Mutational analysis of a minibinder against a Tremellomycetes nucleic acid-binding protein

Target, a nucleic acid-binding protein from Tremellomycetes: MFTPLRSIASKANTRTYHDLARVTLIGRLGADPILRETSSGKPYYTYSVATTVGPRTTDETGNRVEPPTSWHTVFAFSEASHKLLPYVGKGSTVYVEAELEMRSGGNASDGTPLPDRPLLRHQKMNVINRVRPAGEEEDEELADEQEQ

Starting design, a 94-residue minibinder: SNDDEADEDDYWIDLLEAQIAGLERLLAKLRKQGGGRKVTNAEFNAINRKVRRLAPNFSLEREYYNLDGIIRQSEQEIANMRAMLAYYRRRLAQ

Predicted starting complex, target first:
């Protein structure tokens, strides 16, 4: 009873699933991915995906009005992701899957708790329309937002 | 055993430092223009796009009439981000 049941219960309590919190994005890169380094010397990339929410509308003069842009910073820690990201430049259209973690915001100086903030970890990118990284296009900091 | 957690705290610290630095550079430019200067809706939206690119988790609320509102909100966000930075630095040091 006891030992066999505990062994069975331990196997039954062993997780066969991974918990999942994932964000899926289709959007454009706001800049070339940036290679960074941790304080311990480990390399990682960051990149920002611009998405729009809601439909285009038309103003009273017939001009299109673009919906607002949301920006999503994604951290790419794995070596596999580092093979692709140097070749995917600003303005590329991408499909991204990222793991979502809500990190603690800490406390304000008066002790008031601050809200949690999202951390997006790169899991997968498919490049829908590739634009070459920097060196051939003028780079206005927000230029690709205006193309929508 | 918690190497992955410490690595992610390092990444978060680097991100916060970069975002603070970017926002501080933007604020320096805005302060030179004078805080009492009024802004149009188009100017506000352009500044907010820069703010959001520099610090994606922060968005400006429209203040009444002038750059002072933008500057005050950005200074408060920088203070909040410095508090977060201090929290994660303490956690990493343990």
């Amino acid at each position: 009873m006891f030992t066999p049941l505990r062994s069975i219960a331990s196997k039954a309590n062993t997780r066969t699933y991974h918990d999942l919190a994932r964000v899926t994005l289709i959007g454009r890169l706001g800049a070339d991915p940036i290679l960074r380094e941790t304080s311990s010397g480990k390399p990682y990339y960051t990149y920002s995906v611009a998405t729009t929410v809601g439909p285009r509308t038309t103003d009273e003069t017939g001009n299109r009005v673009e919906p607002p842009t949301s920006w999503h910073t994604v951290f790419a820690f794995s070596e596999a992701s580092h093979k692709l990201l140097p070749y995917v430049g600003k303005g590329s259209t991408v499909y991204v899957e990222a793991e979502l973690e809500m990190r603690s915001g800490g406390n304000a100086s008066d002790g008031t708790p601050l809200p949690d903030r999202p951390l997006l970890r790169h899991q997968k990118m498919n490049v829908i329309n590739r634009v070459r990284p920097a060196g051939e296009e003028e780079d206005e900091e927000l230029a690709d937002e205006q193309e929508q | 055993s918690n190497d992955d957690e410490a690595d992610e705290d390092d990444y978060w610290i680097d991100l916060l430092e970069a975002q603070i630095a970017g926002l501080e550079r933007l604020l320096a430019k805005l302060r030179k223009q004078g805080g009492g200067r009024k802004v149009t809706n188009a100017e506000f939206n352009a500044i907010n796009r820069k703010v959001r690119r520099l610090a994606p988790n922060f968005s400006l609320e429209r203040e009444y009439y002038n750059l002072d509102g933008i500057i005050r909100q950005s200074e408060q966000e920088i203070a909040n981000m410095r508090a977060m930075l201090a929290y994660y630095r303490r956690r990493l040091a343990q």

The site lay mainly on the target's β-strands, which presented aromatic and aliphatic side chains (Y44, W71, F75, F77, L119) alongside basic ones (R36, K42, R103, R117, R121). Target loops around S39 and from S104 to L114 extended this surface. The starting binder met it with helix 1, helix 3 and the loop carrying P56 and N57. All structures and binding outcomes described here came from computation, and none was measured.

Each round was built on and compared with the baseline, the best design up to that point. Mutations always refer to the binder.

Round 1. D14H/E77R/Y88F weakened the predicted association with the target relative to the starting design. In the baseline, D14 hydrogen-bonded to target Y44, E77 formed a salt bridge with target R117, and Y88 lay against target R103 and S104, hydrogen-bonding to the S104 backbone. The variant could not be placed reliably, so its contacts were unknown. Reversing the charge opposite target R117 was a plausible cost, but the three effects could not be separated. None of the mutations was kept.

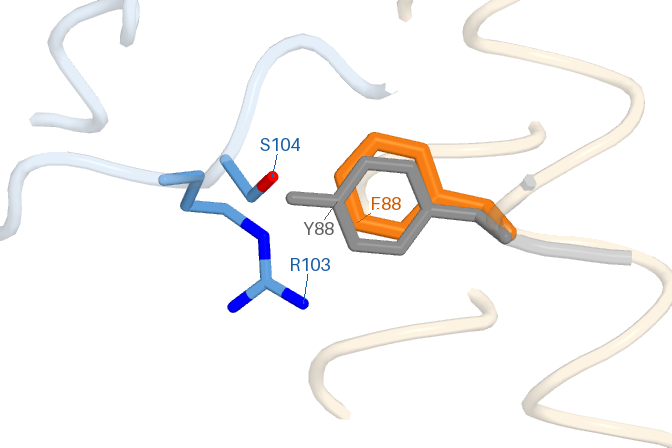
Y88F overlaid on the earlier pose, with the old side chain in gray, the new one in orange, and target R103 and S104 in blue. In every panel, a dashed line is a polar contact in that particular model; the description keeps to bonds found in a majority of the models.

Round 2. After E8V/Y11W/E77D, modelled binding moved downward, and the baseline stood. Binder E8 had paired with target R103 and R121, Y11 had rested on target T38, Y44, F75 and F77, and E77 had reached target R117. No dependable structure of the new complex emerged. The lost charge at position 8, the larger ring at 11 or the shorter acid at 77 could each have contributed.

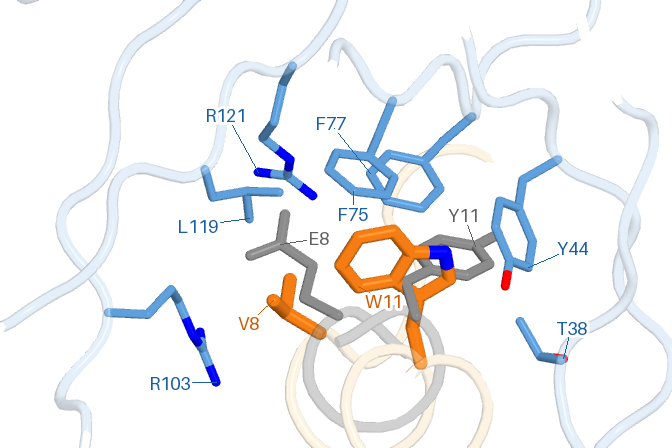
Y11W and E8V with target T38, Y44, F75, F77, R103, L119 and R121.

Round 3. M84W seemed to disfavor complex formation in the prediction and was dropped. The helix 3 methionine had fitted against target G105 and R117. Although the variant's position on the target was uncertain, the result suggested that a rigid, bulky indole did not fit where a flexible chain had lain close to the target loop.

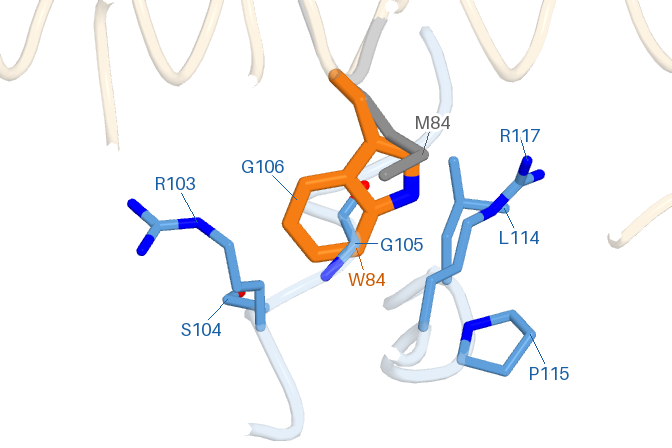
M84W overlaid on the earlier pose, with target R103 to G106, L114, P115 and R117.

Round 4. Introducing D14R/Y87R gave looser predicted binding, and neither mutation was retained. The pair replaced the aspartate bonded to target Y44 and the tyrosine that covered target S104 and G106, and the model settled on no clear binding mode. Two added arginines may have been repelled by an already basic site, although neither was tested alone.

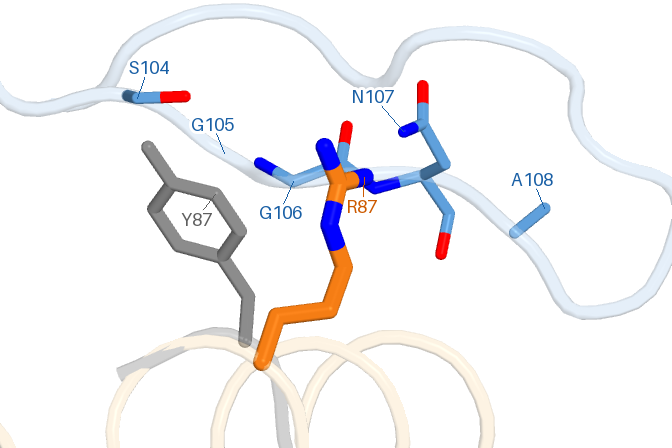
Y87R overlaid on the earlier pose, with the target loop from S104 to A108.

Round 5. D10A/M81E weakened the computed association, leaving the baseline in place. Binder D10 had touched target T38 and hydrogen-bonded to target S39, whereas M81 had only grazed target R117. The new contacts could not be assigned. An alanine side chain cannot make that hydrogen bond, which offered one explanation, but placing a charge at the formerly hydrophobic position 81 may also have been costly.

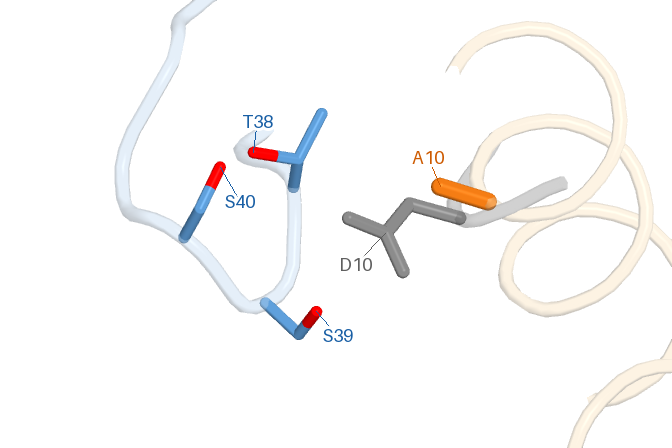
D10A overlaid on the earlier pose, with target T38, S39 and S40.

Round 6. With R49K, modelled binding moved neither clearly up nor down. The helix 2 arginine had no persistent partner on the target, so a neutral result was reasonable for an exchange that preserved its charge. The variant's placement was nevertheless uncertain, and the baseline kept R49.

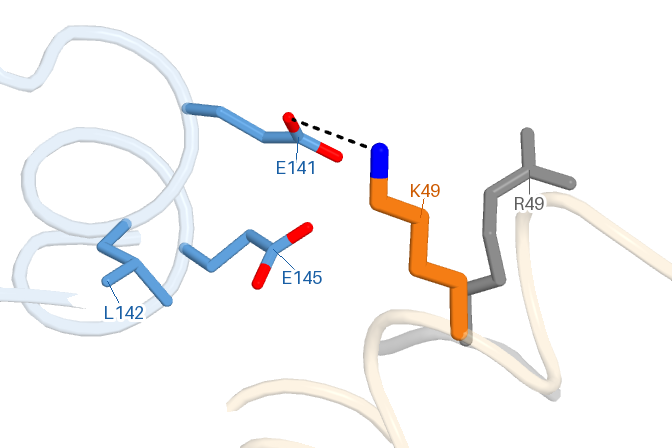
R49K with target E141, L142 and E145.

Round 7. N57V appeared to disfavor formation of the modelled complex and was not carried forward. The loop asparagine had lain against target R117, and no reliable arrangement was obtained with valine. A β-branched, nonpolar residue may have suited either the loop's conformation or its charged neighbor less well.

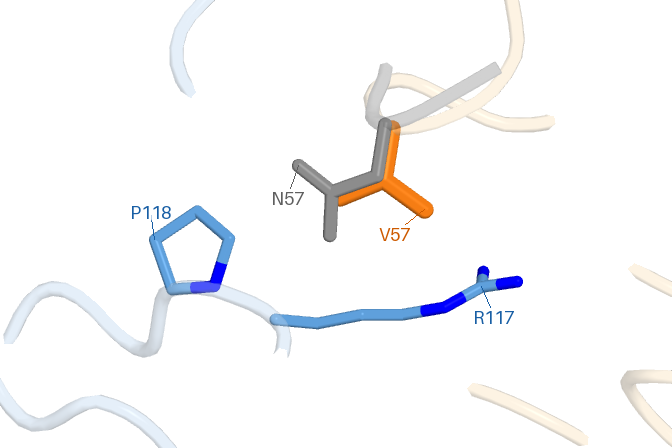
N57V overlaid on the earlier pose, with target R117 and P118.

Round 8. Introducing Y11F left predicted binding about steady. Tyrosine had contacted target T38, Y44, F75 and F77, while phenylalanine kept Y44 and F75 and exchanged the others for target T46 and L119. Elsewhere, binder D7 gained contact with target F77, and binder R53 came near the like-charged target K90. The tyrosine hydroxyl appeared to offer little net benefit, and the baseline was unchanged.

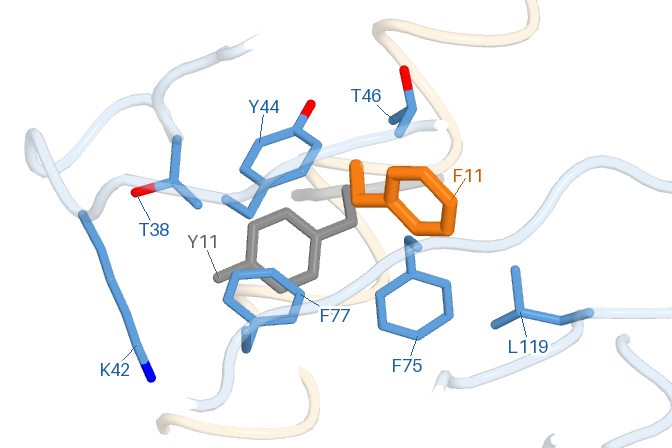
Y11F with target T38, K42, Y44, T46, F75, F77 and L119.

Round 9. Y11I/W12N/Y88Q weakened the predicted association and was discarded. Three aromatic residues were replaced at once: Y11 on the target's aromatic patch, W12 against target R103, R117 and L119, and Y88 beside target R103 and S104. The resulting complex was poorly defined. Losing tryptophan's broad face, which suits both leucine and arginine neighbors, was a plausible cause, but this round did not isolate it.

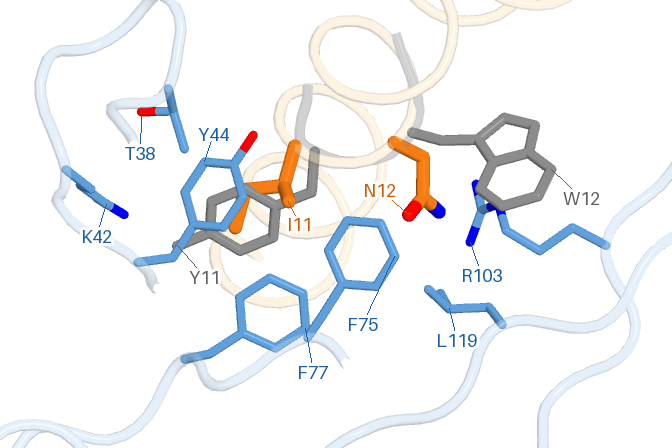
W12N and Y11I overlaid on the earlier pose, with target residues including Y44, F75, F77, R103 and L119.

Round 10. After E77T/A83R/M84Q, computed binding fell, and the starting design remained the baseline. E77 had formed the salt bridge to target R117, M84 had contacted target G105 and R117, and A83 had only brushed target N107, A108 and L114. The model gave no trustworthy placement for the variant. Removing an acid, adding a large cation and making position 84 polar may together have spoiled the fit of helix 3 around target R117.

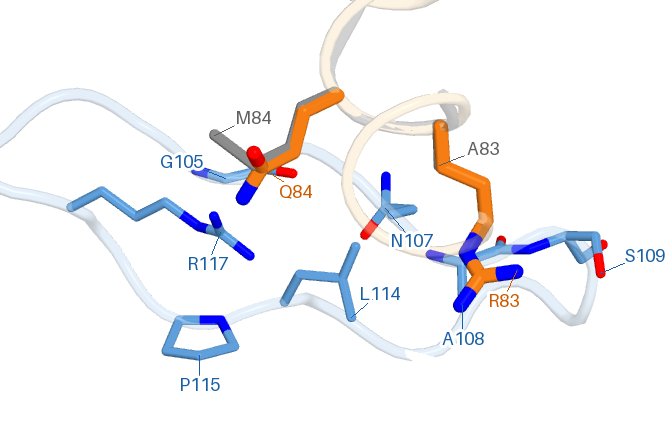
M84Q and A83R overlaid on the earlier pose, with target residues including G105, N107, A108, L114 and R117.

Round 11. D10E/L15D was predicted to favor complex formation by a large margin, and the variant became the baseline. E10 preserved the aspartate's contact with target T38 and its hydrogen bond to target S39, and added packing against S39 and a bond to its backbone. The extra methylene probably improved its reach into that loop. D15 lay against target F75 as leucine had, so its contacts explained little, although another acid may have suited the basic site. Binder D7 also gained contact with target T38, while binder E8 lost its salt bridge to target R103 and binder R53 approached target K90. The gain could not be assigned to either mutation alone.

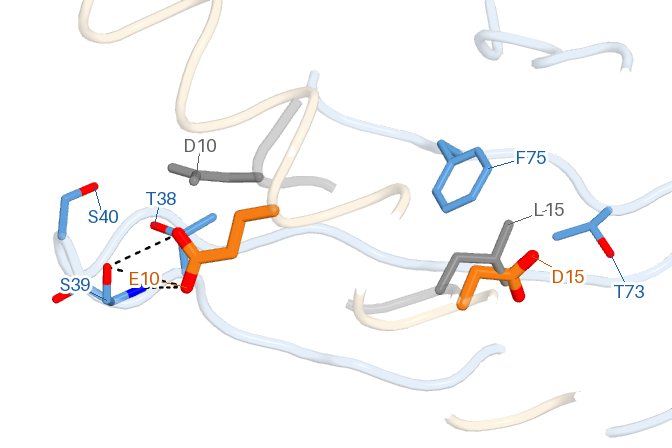
D10E and L15D with target T38, S39, S40, T73 and F75.

Round 12. Introducing D14A/A18E/S74I gave tighter predicted binding, and all three mutations entered the baseline. Position 18, previously without a stable contact, now formed a salt bridge with target R36. A14 gave up the hydrogen bond to target Y44 and scarcely reached that residue, while position 74 made no lasting target contact before or after. The new charge pair was the most visible explanation, although it was not tested separately, and the bond to target Y44 seemed dispensable in this combination.

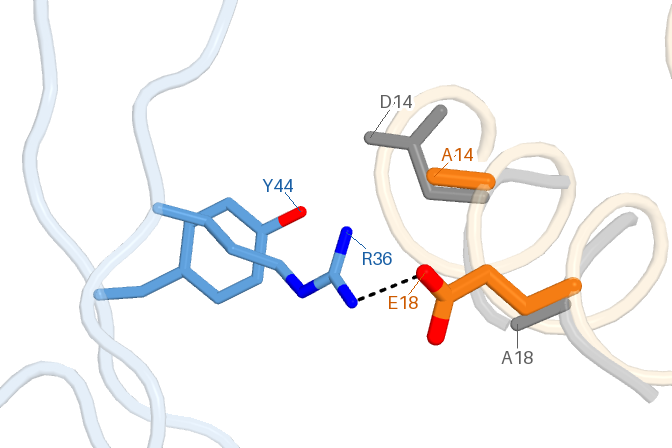
D14A and A18E with target R36 and Y44.

Round 13. Y11A strengthened the modelled association and was carried forward. In the baseline, Y11 contacted target Y44, F75, F77 and L119, and alanine retained all but L119. Binder D7 gained a hydrogen bond to target T38 and packing against target K42, and binder E8 came against target F77. The small side chain may have let helix 1 settle more snugly on the aromatic patch, a benefit that the ring-preserving Y11F would not have offered.

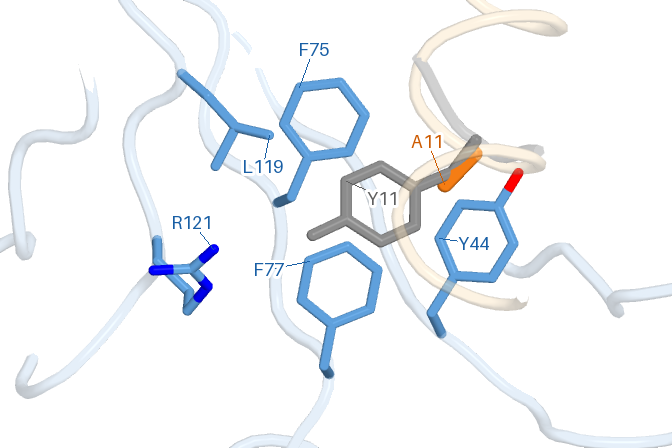
Y11A with target Y44, F75, F77, L119 and R121.

Round 14. After Y88A, predicted binding stayed roughly level with the baseline. The tyrosine's packing against target R103 and its hydrogen bond to the target S104 backbone both disappeared, and alanine found no regular partner. New contacts from binder E8, M84 and Y87 to target R121, L114 and S104, respectively, may have compensated. Y88 thus appeared nonessential, although it remained in the baseline.

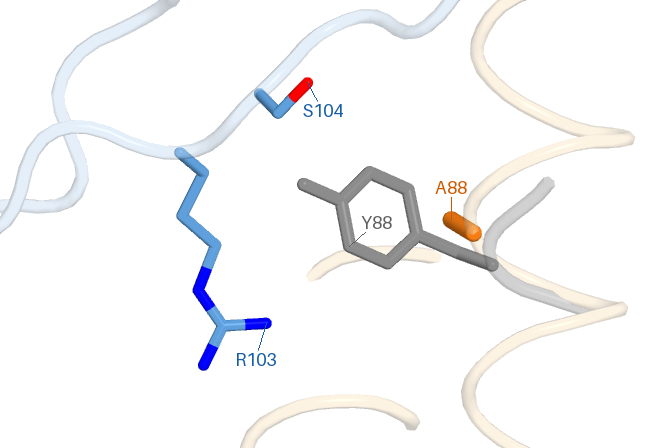
Y88A with target R103 and S104.

Round 15. A11Y/R91Y seemed to disfavor complex formation in the model and was not adopted. Y11 added target L119 to alanine's contacts, while Y91 removed the like-charge approach to target R103 but made no stable contact itself. Binder E8 lost its packing against target F77, as did binder Y88 against target R103, although binder M84 and Y87 gained target L114 and S104, respectively. The decline was consistent with undoing the gain of round 13, but a contribution from R91Y could not be excluded.

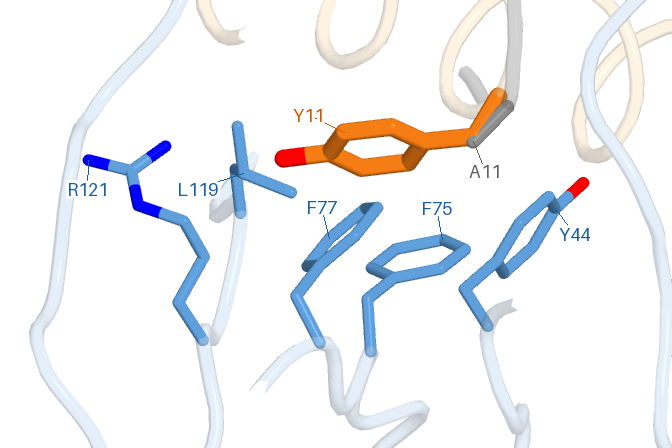
A11Y with target Y44, F75, F77, L119 and R121.

The best design was that of round 13, which carried D10E/Y11A/D14A/L15D/A18E/S74I. It ranked far above the start in predicted binding, and its interface was modelled with confidence.

Final sequence: SNDDEADEDEAWIADLEEQIAGLERLLAKLRKQGGGRKVTNAEFNAINRKVRRLAPNFSLEREYYNLDGIIRQIEQEIANMRAMLAYYRRRLAQ

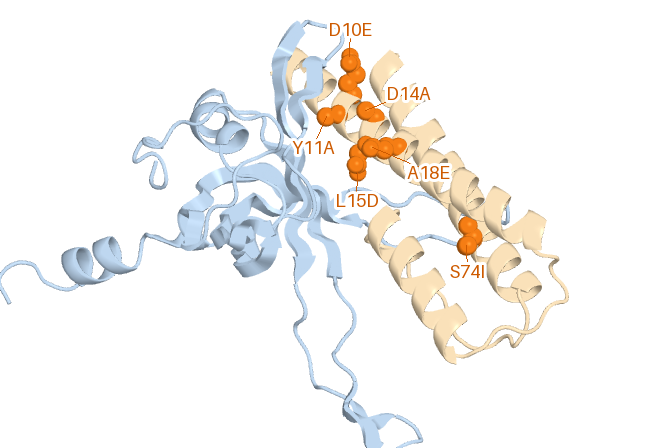
The whole final complex, with the target in pale blue, the binder in pale orange, and side chains that differ from the start as orange spheres.

Overall, the predictions favored an acidic helix 1 laid across the target's aromatic patch. Binder D4, E8, D9 and E18 paired with target K42, R121, R103 and R36, respectively, while binder D7 and E10 hydrogen-bonded to the target segment from T38 to S40. Alanine was preferred to tyrosine at binder position 11, the only gain traced to a single mutation, and the neighboring W12 supplied a broad aromatic surface against target F75, R103, R117, P118 and L119. Binder E10, A14, D15, E18 and I74 were favored only as parts of combinations.

Beyond helix 1, the favored design surrounded target R117 with an asparagine at binder position 57, an acid at 77 and flexible methionines at 81 and 84, with single mutations directly supporting N57 and M84. Binder R52, R53 and P56 added contacts around target P68, T69 and W71, whereas positions 49 and 88 tolerated lysine and alanine, respectively. The predictions argued against tryptophan at 84, valine at 57 and a large ring at 11. Less directly, because these changes were tested only in groups, they argued against replacing W12, removing the acids at 8, 10 or 77, and adding arginines that face this basic site.